# Design review: an antibody Fv against a YlmC/YmxH sporulation protein

The surface covered by this antibody combines hydrophobic side chains on beta strands with neighbouring loops of small and charged residues. It belongs to a YlmC/YmxH family sporulation protein from Amphibacillus marinus.

Target sequence: MLMITLSMLQAKEIVSIATGERMGNVIDLEIDVEKGLILEIIIANRSGLSGIFQKQGESIIPWSHIVTFGNDVILVK

Starting Fv: VH: EVQLQQSGPDLVKPGASVKISCKTSGYTSSLIMIHWVKQSHGKSLEWIGGIFIEYGEPSYNQKFKDKATMTVDKSSSTGYMELRSLTSEDSAVYYCTRIDVSKSDYTYFDYWGQGTLVTVSS VL: DIQMTQTTSSLSASLGDRVTITCSASQGIDKRLNWYQQKPDGTVKLLIYYASKLYSGVPSRFSGSGSGTDYSLTISNLEPEDIATYYCQQYSPDSWTFGGGTKLEIK

Here is the predicted structure of the unmutated complex.
């Protein structure tokens, strides 16, 4: 597997495989510091996108929902 | 200009399978999804699913996940849909259509293929 | 699934008329609604997206409106090429569904 840096991760746009909607870019990560695992990615919501908001203007996507790392996109379920 | 060219009509027997193709051309984006839509005679349109051409990642309407299998050949920009275990309920016109994810923040089917008639004979 | 209802299945109108086709959702869809035209030969074209936005190249006599559960497509000056069946389509995250269609005929 290729390595990915944080800046490379943040440069990719999150896209839903179900709808093809562009959901935004990663702005933060939730990490399990004991296990060294990324648990979730946090993205800034785009206006008119997904109806699920954890915070005003943010969405939380589990790392396990990532399907594919593309050149310019991250595909999520 | 964008074109979606579908394979020709099929007459098939119950229990068999059919594979429909949708060749896409006239664009430069790598963020194209091919979607498939069923139209039964005298009935409305039903969404079957969609698949990214570049990445081959499909998403299915739950109603069709045991009936349809979508694949792609990215080198020829062609999508495929295989329908299996055919019955008379599968007789319909099947359209391919597309979403260009890079074109807009909004989701819509901007170009449609000409449709492929599938007839399942007894 | 969100059901989309076009209560008028067939509609007759005269050239030049203002025609309105309605579409109702079984629950709110937040303007995630598109309108498509299917000609008698089977050709399908996008007219309106996101409830009210006119797709590039579509004549300005077509317009869309609505919010929540109730949406409409309006043709302000009916022309002969507008003979077609019109479908609304919603694309909420769970599933995508179409209305049953409204067939428009010129009398």
């Amino acid at each position: 597997m290729l390595m990915i840096t944080l800046s490379m991760l943040q440069a990719k746009e999150i896209v839903s495989i179900a709808t093809g909607e562009r959901m935004g870019n990663v702005i933060d990560l939730e990490i399990d510091v004991e296990k060294g695992l990324i648990l979730e990615i946090i993205i800034a919501n785009r206006s008119g996108l997904s109806g699920i908001f954890q915070k005003q203007g943010e969405s939380i996507i589990p790392w396990s929902h990532i399907v594919t790392f593309g050149n310019d996109v991250i595909l999520v379920k | 200009e964008v074109q979606l060219q579908q394979s020709g009509p099929d007459l098939v027997k119950p229990g068999a399978s059919v594979k429909i193709s949708c060749k896409t051309s006239g664009y430069t984006s790598s963020l194209i999804m091919i979607h498939w839509v069923k139209q039964s005679h005298g009935k409305s349109l039903e969404w079957i699913g969609g698949i990214f051409i570049e990445y081959g990642e499909p998403s299915y309407n739950q109603k069709f996940k045991d009936k349809a299998t979508m694949t792609v050949d990215k080198s020829s920009s062609t999508g495929y849909m295989e329908l299996r275990s055919l019955t008379s309920e599968d007789s319909a016109v099947y359209y391919c259509t597309r979403i260009d994810v890079s074109k807009s923040d909004y989701t819509y089917f901007d170009y449609w293929g000409q449709g492929t008639l599938v007839t399942v004979s007894s | 699934d969100i059901q989309m209802t076009q209560t008028t299945s067939s509609l007759s109108a005269s050239l030049g008329d203002r025609v309105t086709i309605t579409c109702s959702a079984s629950q709110g869809i937040d303007k995630r609604l598109n309108w498509y035209q299917q000609k008698p030969d089977g050709t399908v074209k996008l007219l309106i997206y996101y409830a009210s936005k006119l797709y590039s190249g579509v004549p300005s006599r077509f317009s869309g409106s609505g919010s929540g559960t109730d949406y409409s497509l309006t043709i302000s000056n009916l022309e002969p090429e507008d003979i077609a069946t019109y479908y609304c389509q919603q694309y909420s995250p769970d599933s995508w569904t179409f209305g049953g269609g409204t067939k428009l005929e010129i009398k």

Nothing was measured experimentally; all structures and outcomes are computed predictions. Residues are numbered sequentially along each chain, not by an antibody scheme.

In the starting model, heavy-chain Leu31, Phe52, Tyr55 and Glu57 covered the patch around target Ile17, Val73 and Leu75. Heavy-chain Val101 and Asp105, with light-chain Arg32 and Trp96, engaged the target loop from Thr19 to Arg22. Each round altered the best design so far, called the reference, and was compared with it.

## Round 1

Heavy-chain Pro58 to Ser, in CDR-H2, was paired with heavy-chain Thr107 to Ala, in CDR-H3. The proline had grazed target Ile17, and the threonine target Thr19 and Glu21.

In this variant, the predicted interaction with the target was strengthened, and it became the reference. Ala107 also brushed target Gly20. The backbone of heavy-chain Ser102 gained a hydrogen bond to target Arg22, while heavy-chain Asp105 settled against target Arg46, though close to the like charge of Glu13. The smaller alanine may have let CDR-H3 sit closer, but neither substitution was tested alone.

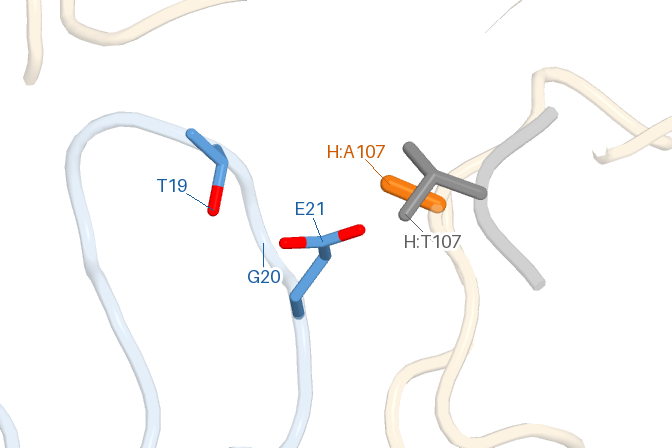
Heavy-chain Thr107 to Ala beside target Thr19, Gly20 and Glu21, with the old side chain gray, the new one orange and target residues blue. Throughout, dashed lines are the polar contacts of just the one model drawn; the discussion ignores those that don't recur across predictions.

## Round 2

Heavy-chain Ile99 to Val, in CDR-H3, came with light-chain Asp94 to Tyr, in CDR-L3. Ile99 had lightly touched target Thr19 and Gly20, and Asp94 target Ala18.

The modelled interaction benefited, and both substitutions were kept. Val99 retained the light contacts, Tyr94 lay against target Lys77, and heavy-chain Ser59 and Ala107 packed onto the target loop, although light-chain Tyr91 lost a hydrogen bond to target Glu21. An aromatic ring suits the aliphatic stem of lysine, which may explain part of the gain.

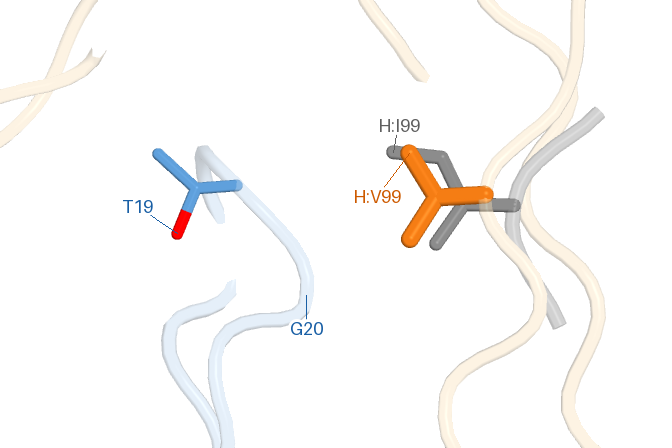
Heavy-chain Ile99 to Val beside target Thr19 and Gly20.

## Round 3

This round combined heavy-chain Met33 to Ala and Asp105 to Pro with light-chain Asp30 to Ser. Met33, in CDR-H1, had skimmed target Ile17 through Gly20. Asp105 had formed a salt bridge and a backbone hydrogen bond with target Arg22, while Asp30 had no lasting contact.

Given these changes, the variant was expected to fall short of the reference in binding, and was dropped. Pro105 kept the backbone bond but not the salt bridge, and neither Ala33 nor Ser30 held a contact. Losing the methionine's coverage or stiffening CDR-H3 could have been responsible.

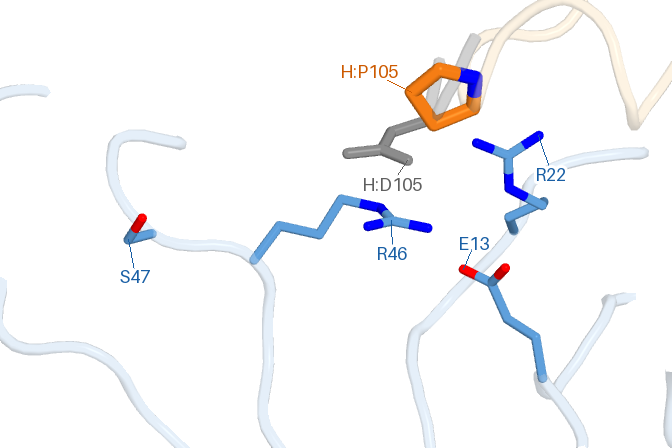
Heavy-chain Asp105 to Pro with target Glu13, Arg22, Arg46 and Ser47.

## Round 4

Consider heavy-chain Phe52 to Tyr and Ser104 to Asn. Phe52, in CDR-H2, had rested on target Ile17 and Leu75, while Ser104, in CDR-H3, just reached target Arg22.

The pair badly hurt predicted binding and was rejected. The complex could not be modelled reliably, so no new contacts could be assigned. Burying a hydroxyl in a hydrophobic patch is one possible cause.

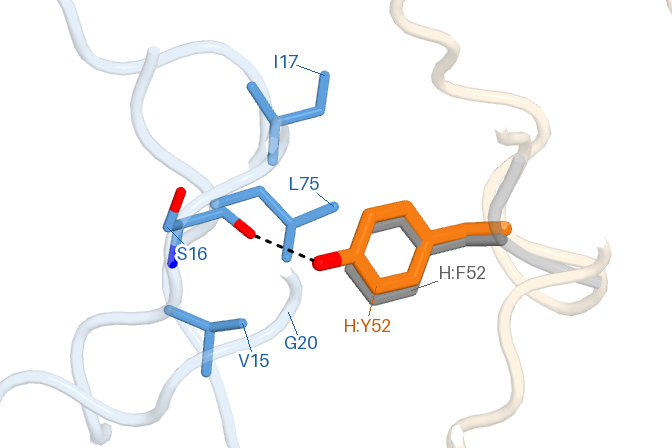
Heavy-chain Phe52 to Tyr with target Val15, Ile17 and Leu75.

## Round 5

Light-chain Trp96 to Val was made alone. This CDR-L3 tryptophan had pressed against target Thr19 and hydrogen-bonded to the backbone of Ala18.

In the Val96 variant, the computed interaction was strengthened, making it the new reference. Valine lost the hydrogen bond and only grazed Thr19, but heavy-chain framework Trp47 now met target Ala18, and light-chain Tyr94 reached target Ser16. Removing the bulky ring probably let the target loop seat better among these neighbours.

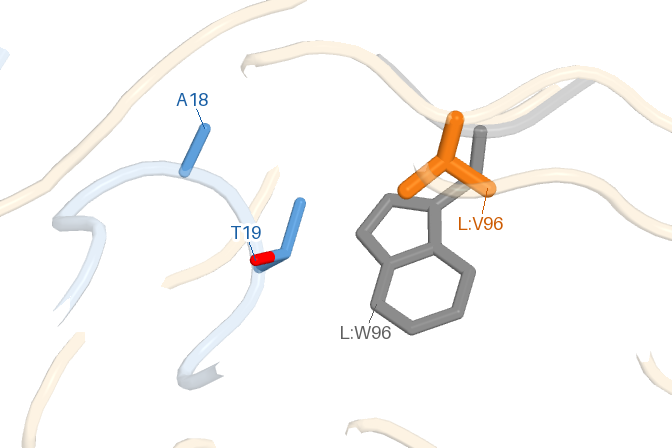
Light-chain Trp96 to Val beside target Ala18 and Thr19.

## Round 6

Heavy-chain Glu57 to Gln accompanied heavy-chain Tyr106 to Phe. Glu57, in CDR-H2, had lain across target Ile17, Val67 and Leu75 and hydrogen-bonded to Thr68. Tyr106, in CDR-H3, had brushed target Leu49.

The predicted interaction was essentially unaffected, and the reference stood. Gln57 reproduced the glutamate's contacts, and Phe106 rested on target Gly48. Position 57 apparently did not need a charge.

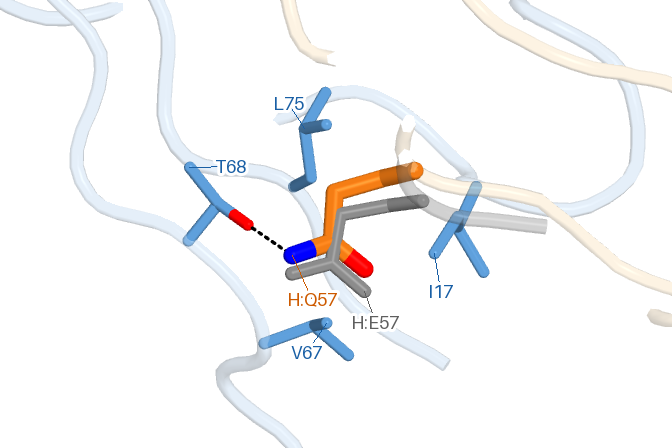
Heavy-chain Glu57 to Gln with target Ile17, Val67, Thr68 and Leu75.

## Round 7

Heavy-chain Met33 to Tyr and Ser104 to Thr replaced residues in marginal contact, the first with target Ile17 through Gly20 and the second with target Arg22.

With these substitutions, the variant was expected to bind less well than the reference, and was set aside. Tyr33 packed along that whole stretch and hydrogen-bonded to the Ile17 backbone, while Thr104 stayed marginal. However, heavy-chain Trp47 and Ser59 lost their packing on target Ala18, as did heavy-chain Glu57 on target Ile17. The ring may have won its contacts by displacing more useful ones.

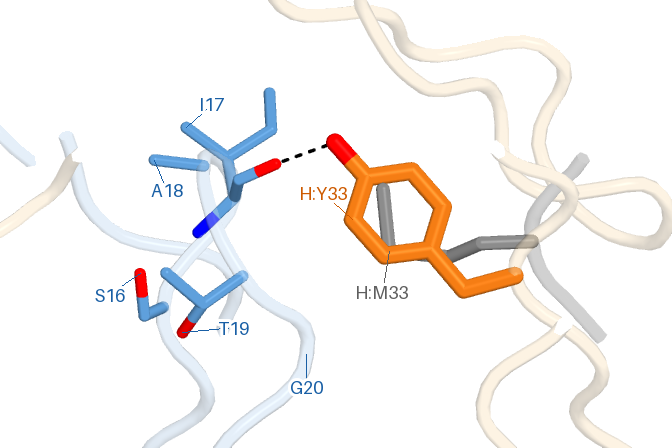
Heavy-chain Met33 to Tyr along target Ser16 through Gly20.

## Round 8

Take heavy-chain Ala107 to Ser with light-chain Pro93 to Tyr and Tyr94 to Leu. Ala107 had sat against target Thr19 and Glu21, Pro93 had grazed target Thr19, and Tyr94 had covered target Ser16, Met23 and Lys77.

The set made little difference to predicted binding and was not adopted. Ser107 added a hydrogen bond to the Thr19 backbone, Tyr93 made no stable contact, and Leu94 kept only Lys77. Gains and losses may have cancelled.

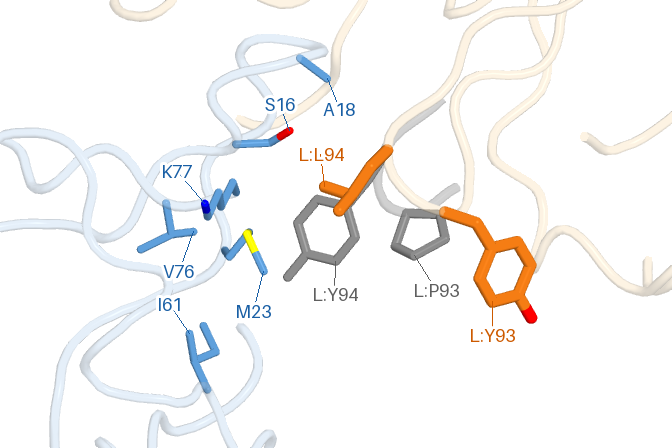
Light-chain Tyr94 to Leu and Pro93 to Tyr near target Ser16, Ala18, Met23 and Lys77.

## Round 9

Heavy-chain Leu31 to Ile and Phe52 to Leu both faced the hydrophobic patch. Leu31, in CDR-H1, had contacted target Val73, and Phe52 had spanned target Val15, Ile17 and Leu75.

In this variant, the modelled interaction was weakened, so the reference stayed. Ile31 scarcely reached Val73, and Leu52 held only Leu75. Both remained hydrophobic, which suggests that reach and shape mattered too.

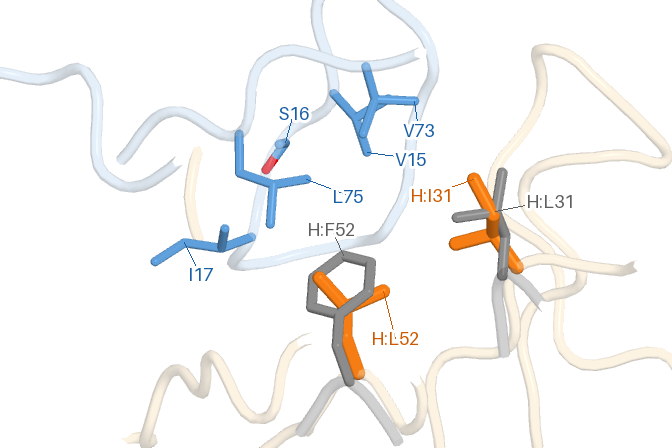
Heavy-chain Phe52 to Leu and Leu31 to Ile with target Val15, Ile17, Val73 and Leu75.

## Round 10

Heavy-chain Ser58 to Thr was tried with heavy-chain Val99 to Ser. Ser58 had made only slight contact with target Ile17, and Val99 with target Thr19 and Gly20.

The predicted interaction suffered greatly, and the pair was discarded. Thr58 still brushed Ile17 and Ser99 still brushed Thr19, so the contacts did not explain so large a loss. Valine may have supported the base of CDR-H3 in a way that serine could not.

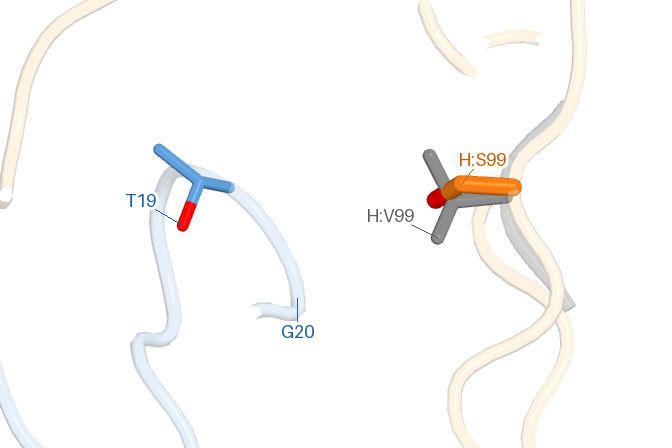
Heavy-chain Val99 to Ser beside target Thr19 and Gly20.

## Round 11

Heavy-chain Asp105 to Thr joined light-chain Tyr50 to Asn and Lys53 to Asn. Asp105 had formed salt bridges with target Arg22 and Arg46 but lay near target Glu13. The light-chain residues, both in CDR-L2, had no steady contact.

Given these substitutions, the variant was expected to surpass the reference in binding, and replaced it. Thr105 packed against Arg22 and kept the backbone hydrogen bond to it, while neither asparagine engaged the target. Relief of repulsion from Glu13 may have outweighed the lost salt bridges, though an indirect CDR-L2 effect remained possible.

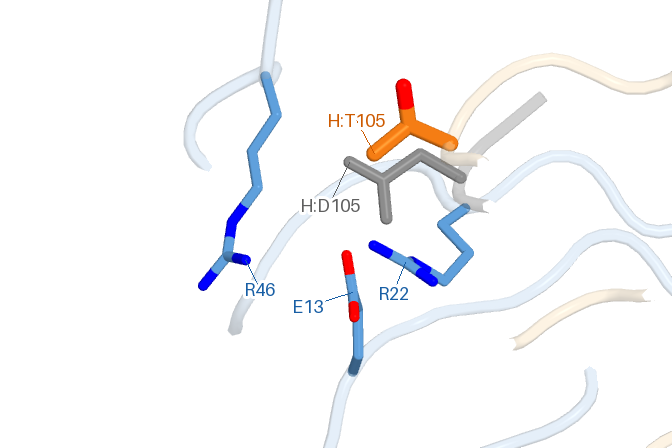
Heavy-chain Asp105 to Thr with target Glu13, Arg22 and Arg46.

## Round 12

Next came heavy-chain Glu57 to Asp and Val101 to Asp, with light-chain Tyr91 to Arg. Glu57 had crossed the hydrophobic patch to target Thr68, and Val101 had nestled against target Val15, Gly20 and Arg22. Tyr91, in CDR-L3, had covered target Thr19 and Glu21.

The combination severely hurt predicted binding and was rejected. Asp57 kept Thr68 and Leu75, Asp101 lost Val15, and Arg91 traded packing for a salt bridge with Glu21. Heavy-chain Ser102 and Thr105 lost their backbone bonds to target Arg22. Placing a charge beside Val15 was plausibly part of the cost.

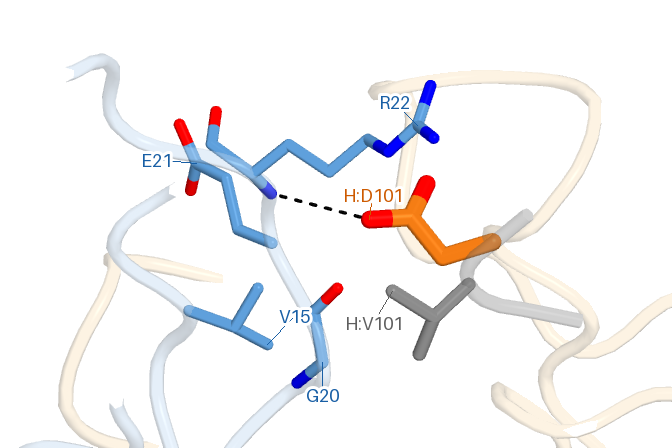
Heavy-chain Val101 to Asp with target Val15, Gly20, Glu21 and Arg22.

## Round 13

The substitutions were heavy-chain Phe52 to Met, Tyr55 to Thr and Val101 to Ile. Together the aromatics had covered target Val15, Ile17, Gly70, Val73 and Leu75, while Val101 met target Val15, Gly20 and Arg22.

In this variant, the computed interaction was weakened, and nothing was carried forward. Ile101 preserved the valine's contacts, but Met52 only skimmed the patch and Thr55 lost touch with it. Reduced aromatic coverage was the likeliest cause.

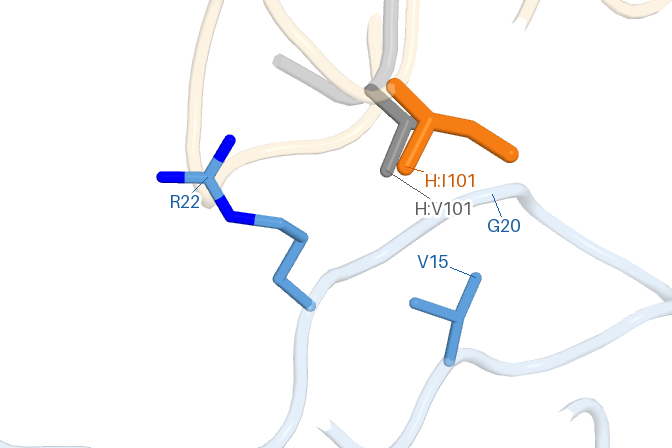
Heavy-chain Val101 to Ile with target Val15, Gly20 and Arg22.

## Round 14

Heavy-chain Ser58 to Tyr and Val99 to Gly changed the residues that grazed target Ile17 and target Thr19 and Gly20, respectively.

The modelled interaction suffered heavily, leaving the reference in place. Tyr58 gained no contact and Gly99 had none. Heavy-chain Phe52 lost target Val15, heavy-chain Ser102 lost its bond to target Arg22, and light-chain Arg32 came near the like charge of target Arg46. Such scattered changes suggested shifted loops, perhaps from a cavity at 99 or crowding at 58.

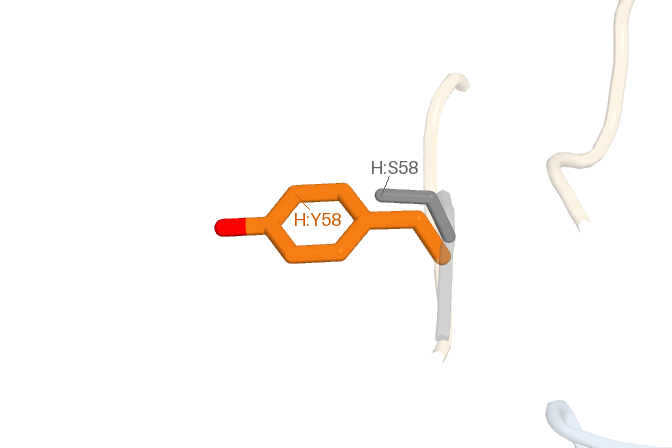
Close-up of heavy-chain Ser58 to Tyr.

## Round 15

Heavy-chain Ser59 to Asn was combined with heavy-chain Val101 to Gln. Ser59, in CDR-H2, had fitted against target Ile17 and Ala18, and Val101 against target Val15, Gly20 and Arg22.

Given this pair, the variant was expected to fall far short of the reference in binding, and was dropped. No trustworthy bound arrangement emerged. Larger polar side chains may not have fitted these close-packed sites, but that remained conjecture.

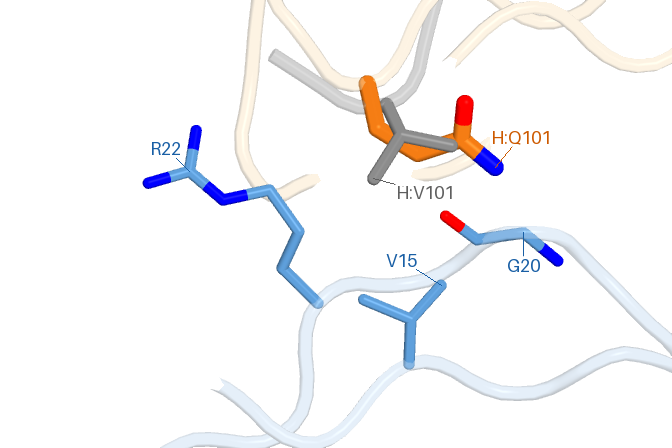
Heavy-chain Val101 to Gln with target Val15, Gly20 and Arg22.

## Round 16

Consider heavy-chain Glu57 to Asp on its own. The glutamate had touched target Ile17, Val67 and Leu75 and hydrogen-bonded to Thr68.

The substitution left predicted binding about the same, and the reference was retained. The shorter Asp57 lost Val67 but kept the rest, and heavy-chain Tyr55 picked up target Thr68. This tolerance pointed to heavy-chain Asp101, light-chain Arg91 or the combination as the source of the loss in round 12.

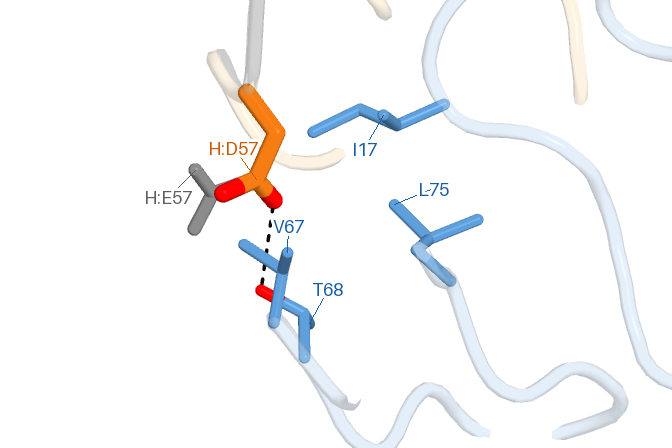
Heavy-chain Glu57 to Asp with target Ile17, Val67, Thr68 and Leu75.

## Round 17

Heavy-chain Val99 to Thr came with heavy-chain Ala107 to Asn. Val99 had brushed target Thr19 and Gly20, and Ala107 had packed against target Thr19 and Glu21.

In this variant, the predicted interaction was greatly weakened, and neither change was kept. Thr99 grazed only Thr19, and Asn107 exchanged its packing for a hydrogen bond to the Thr19 backbone. Heavy-chain Ser102 and Thr105 lost their backbone bonds to target Arg22, suggesting that added polarity or bulk had unseated CDR-H3.

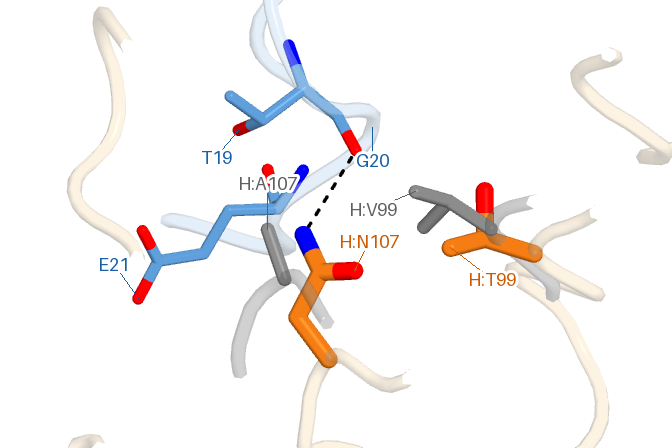
Heavy-chain Ala107 to Asn and Val99 to Thr beside target Thr19, Gly20 and Glu21.

## Round 18

Heavy-chain Leu31 to Gln was made with light-chain Tyr91 to Arg and Tyr94 to Phe. Leu31 had rested on target Val73, Tyr91 on target Thr19 and Glu21, and Tyr94 on target Lys77.

The computed interaction suffered, and the reference held. Gln31 hardly reached Val73, Arg91 again swapped packing for a salt bridge with Glu21, and Phe94 spread over target Ser16, Ala18, Met23, Val76 and Lys77. The new contacts apparently did not repay the packing lost at 31 and 91.

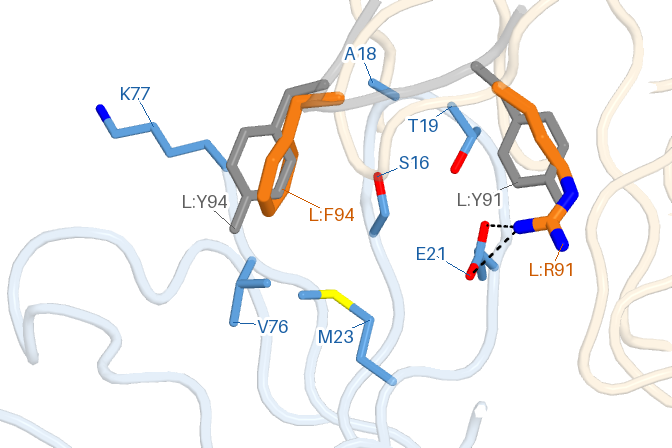
Light-chain Tyr94 to Phe and Tyr91 to Arg near target Ser16, Thr19, Glu21, Met23 and Lys77.

## The resulting design

The best design was the round 11 variant, predicted to bind far better than the start, with a confidently modelled interface. It carried heavy-chain Pro58 to Ser, Ile99 to Val, Asp105 to Thr and Thr107 to Ala, plus light-chain Tyr50 to Asn, Lys53 to Asn, Asp94 to Tyr and Trp96 to Val.

Final Fv: VH: EVQLQQSGPDLVKPGASVKISCKTSGYTSSLIMIHWVKQSHGKSLEWIGGIFIEYGESSYNQKFKDKATMTVDKSSSTGYMELRSLTSEDSAVYYCTRVDVSKSTYAYFDYWGQGTLVTVSS VL: DIQMTQTTSSLSASLGDRVTITCSASQGIDKRLNWYQQKPDGTVKLLIYNASNLYSGVPSRFSGSGSGTDYSLTISNLEPEDIATYYCQQYSPYSVTFGGGTKLEIK

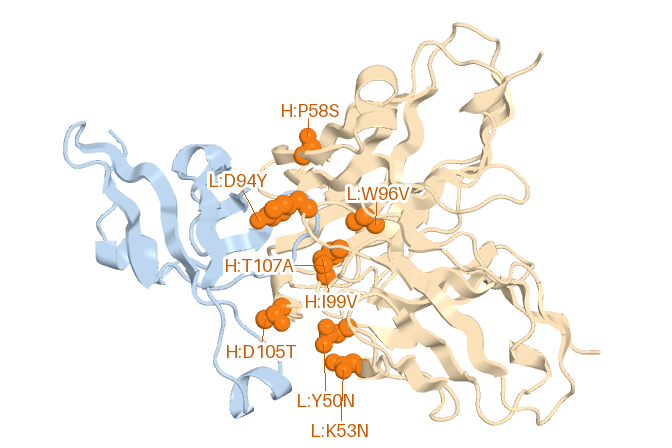
The whole final complex, with the target pale blue, the binder pale orange and side chains that differ from the start as orange spheres.

## What this target wants from a binder

Over the patch of target Val15, Ile17, Val73 and Leu75, the predictions favored broad hydrophobic cover from heavy-chain Phe52, Tyr55 and Leu31. Heavy-chain position 57 accepted Glu, Gln or Asp, each hydrogen-bonding to target Thr68.

Around the target loop from Ala18 to Arg22, they favored compact side chains: heavy-chain Ser59, Val99, Val101 and Ala107 (or perhaps Ser), and light-chain Val96, the only gain isolated to one substitution. Heavy-chain Val101, Ser102 and a neutral Thr105 held target Arg22 through backbone hydrogen bonds. Light-chain Tyr91 and Arg32 engaged target Glu21, and light-chain Tyr94 covered target Lys77.

The predictions disfavored variants with polar residues at heavy-chain 99 or 101, glycine at 99, replacements of heavy-chain Met33 or Phe52, or arginine at light-chain 91, although each was tested alongside other changes. Overall, they favored leaving the target loop room to seat over adding hydrogen bonds or salt bridges at the expense of packing.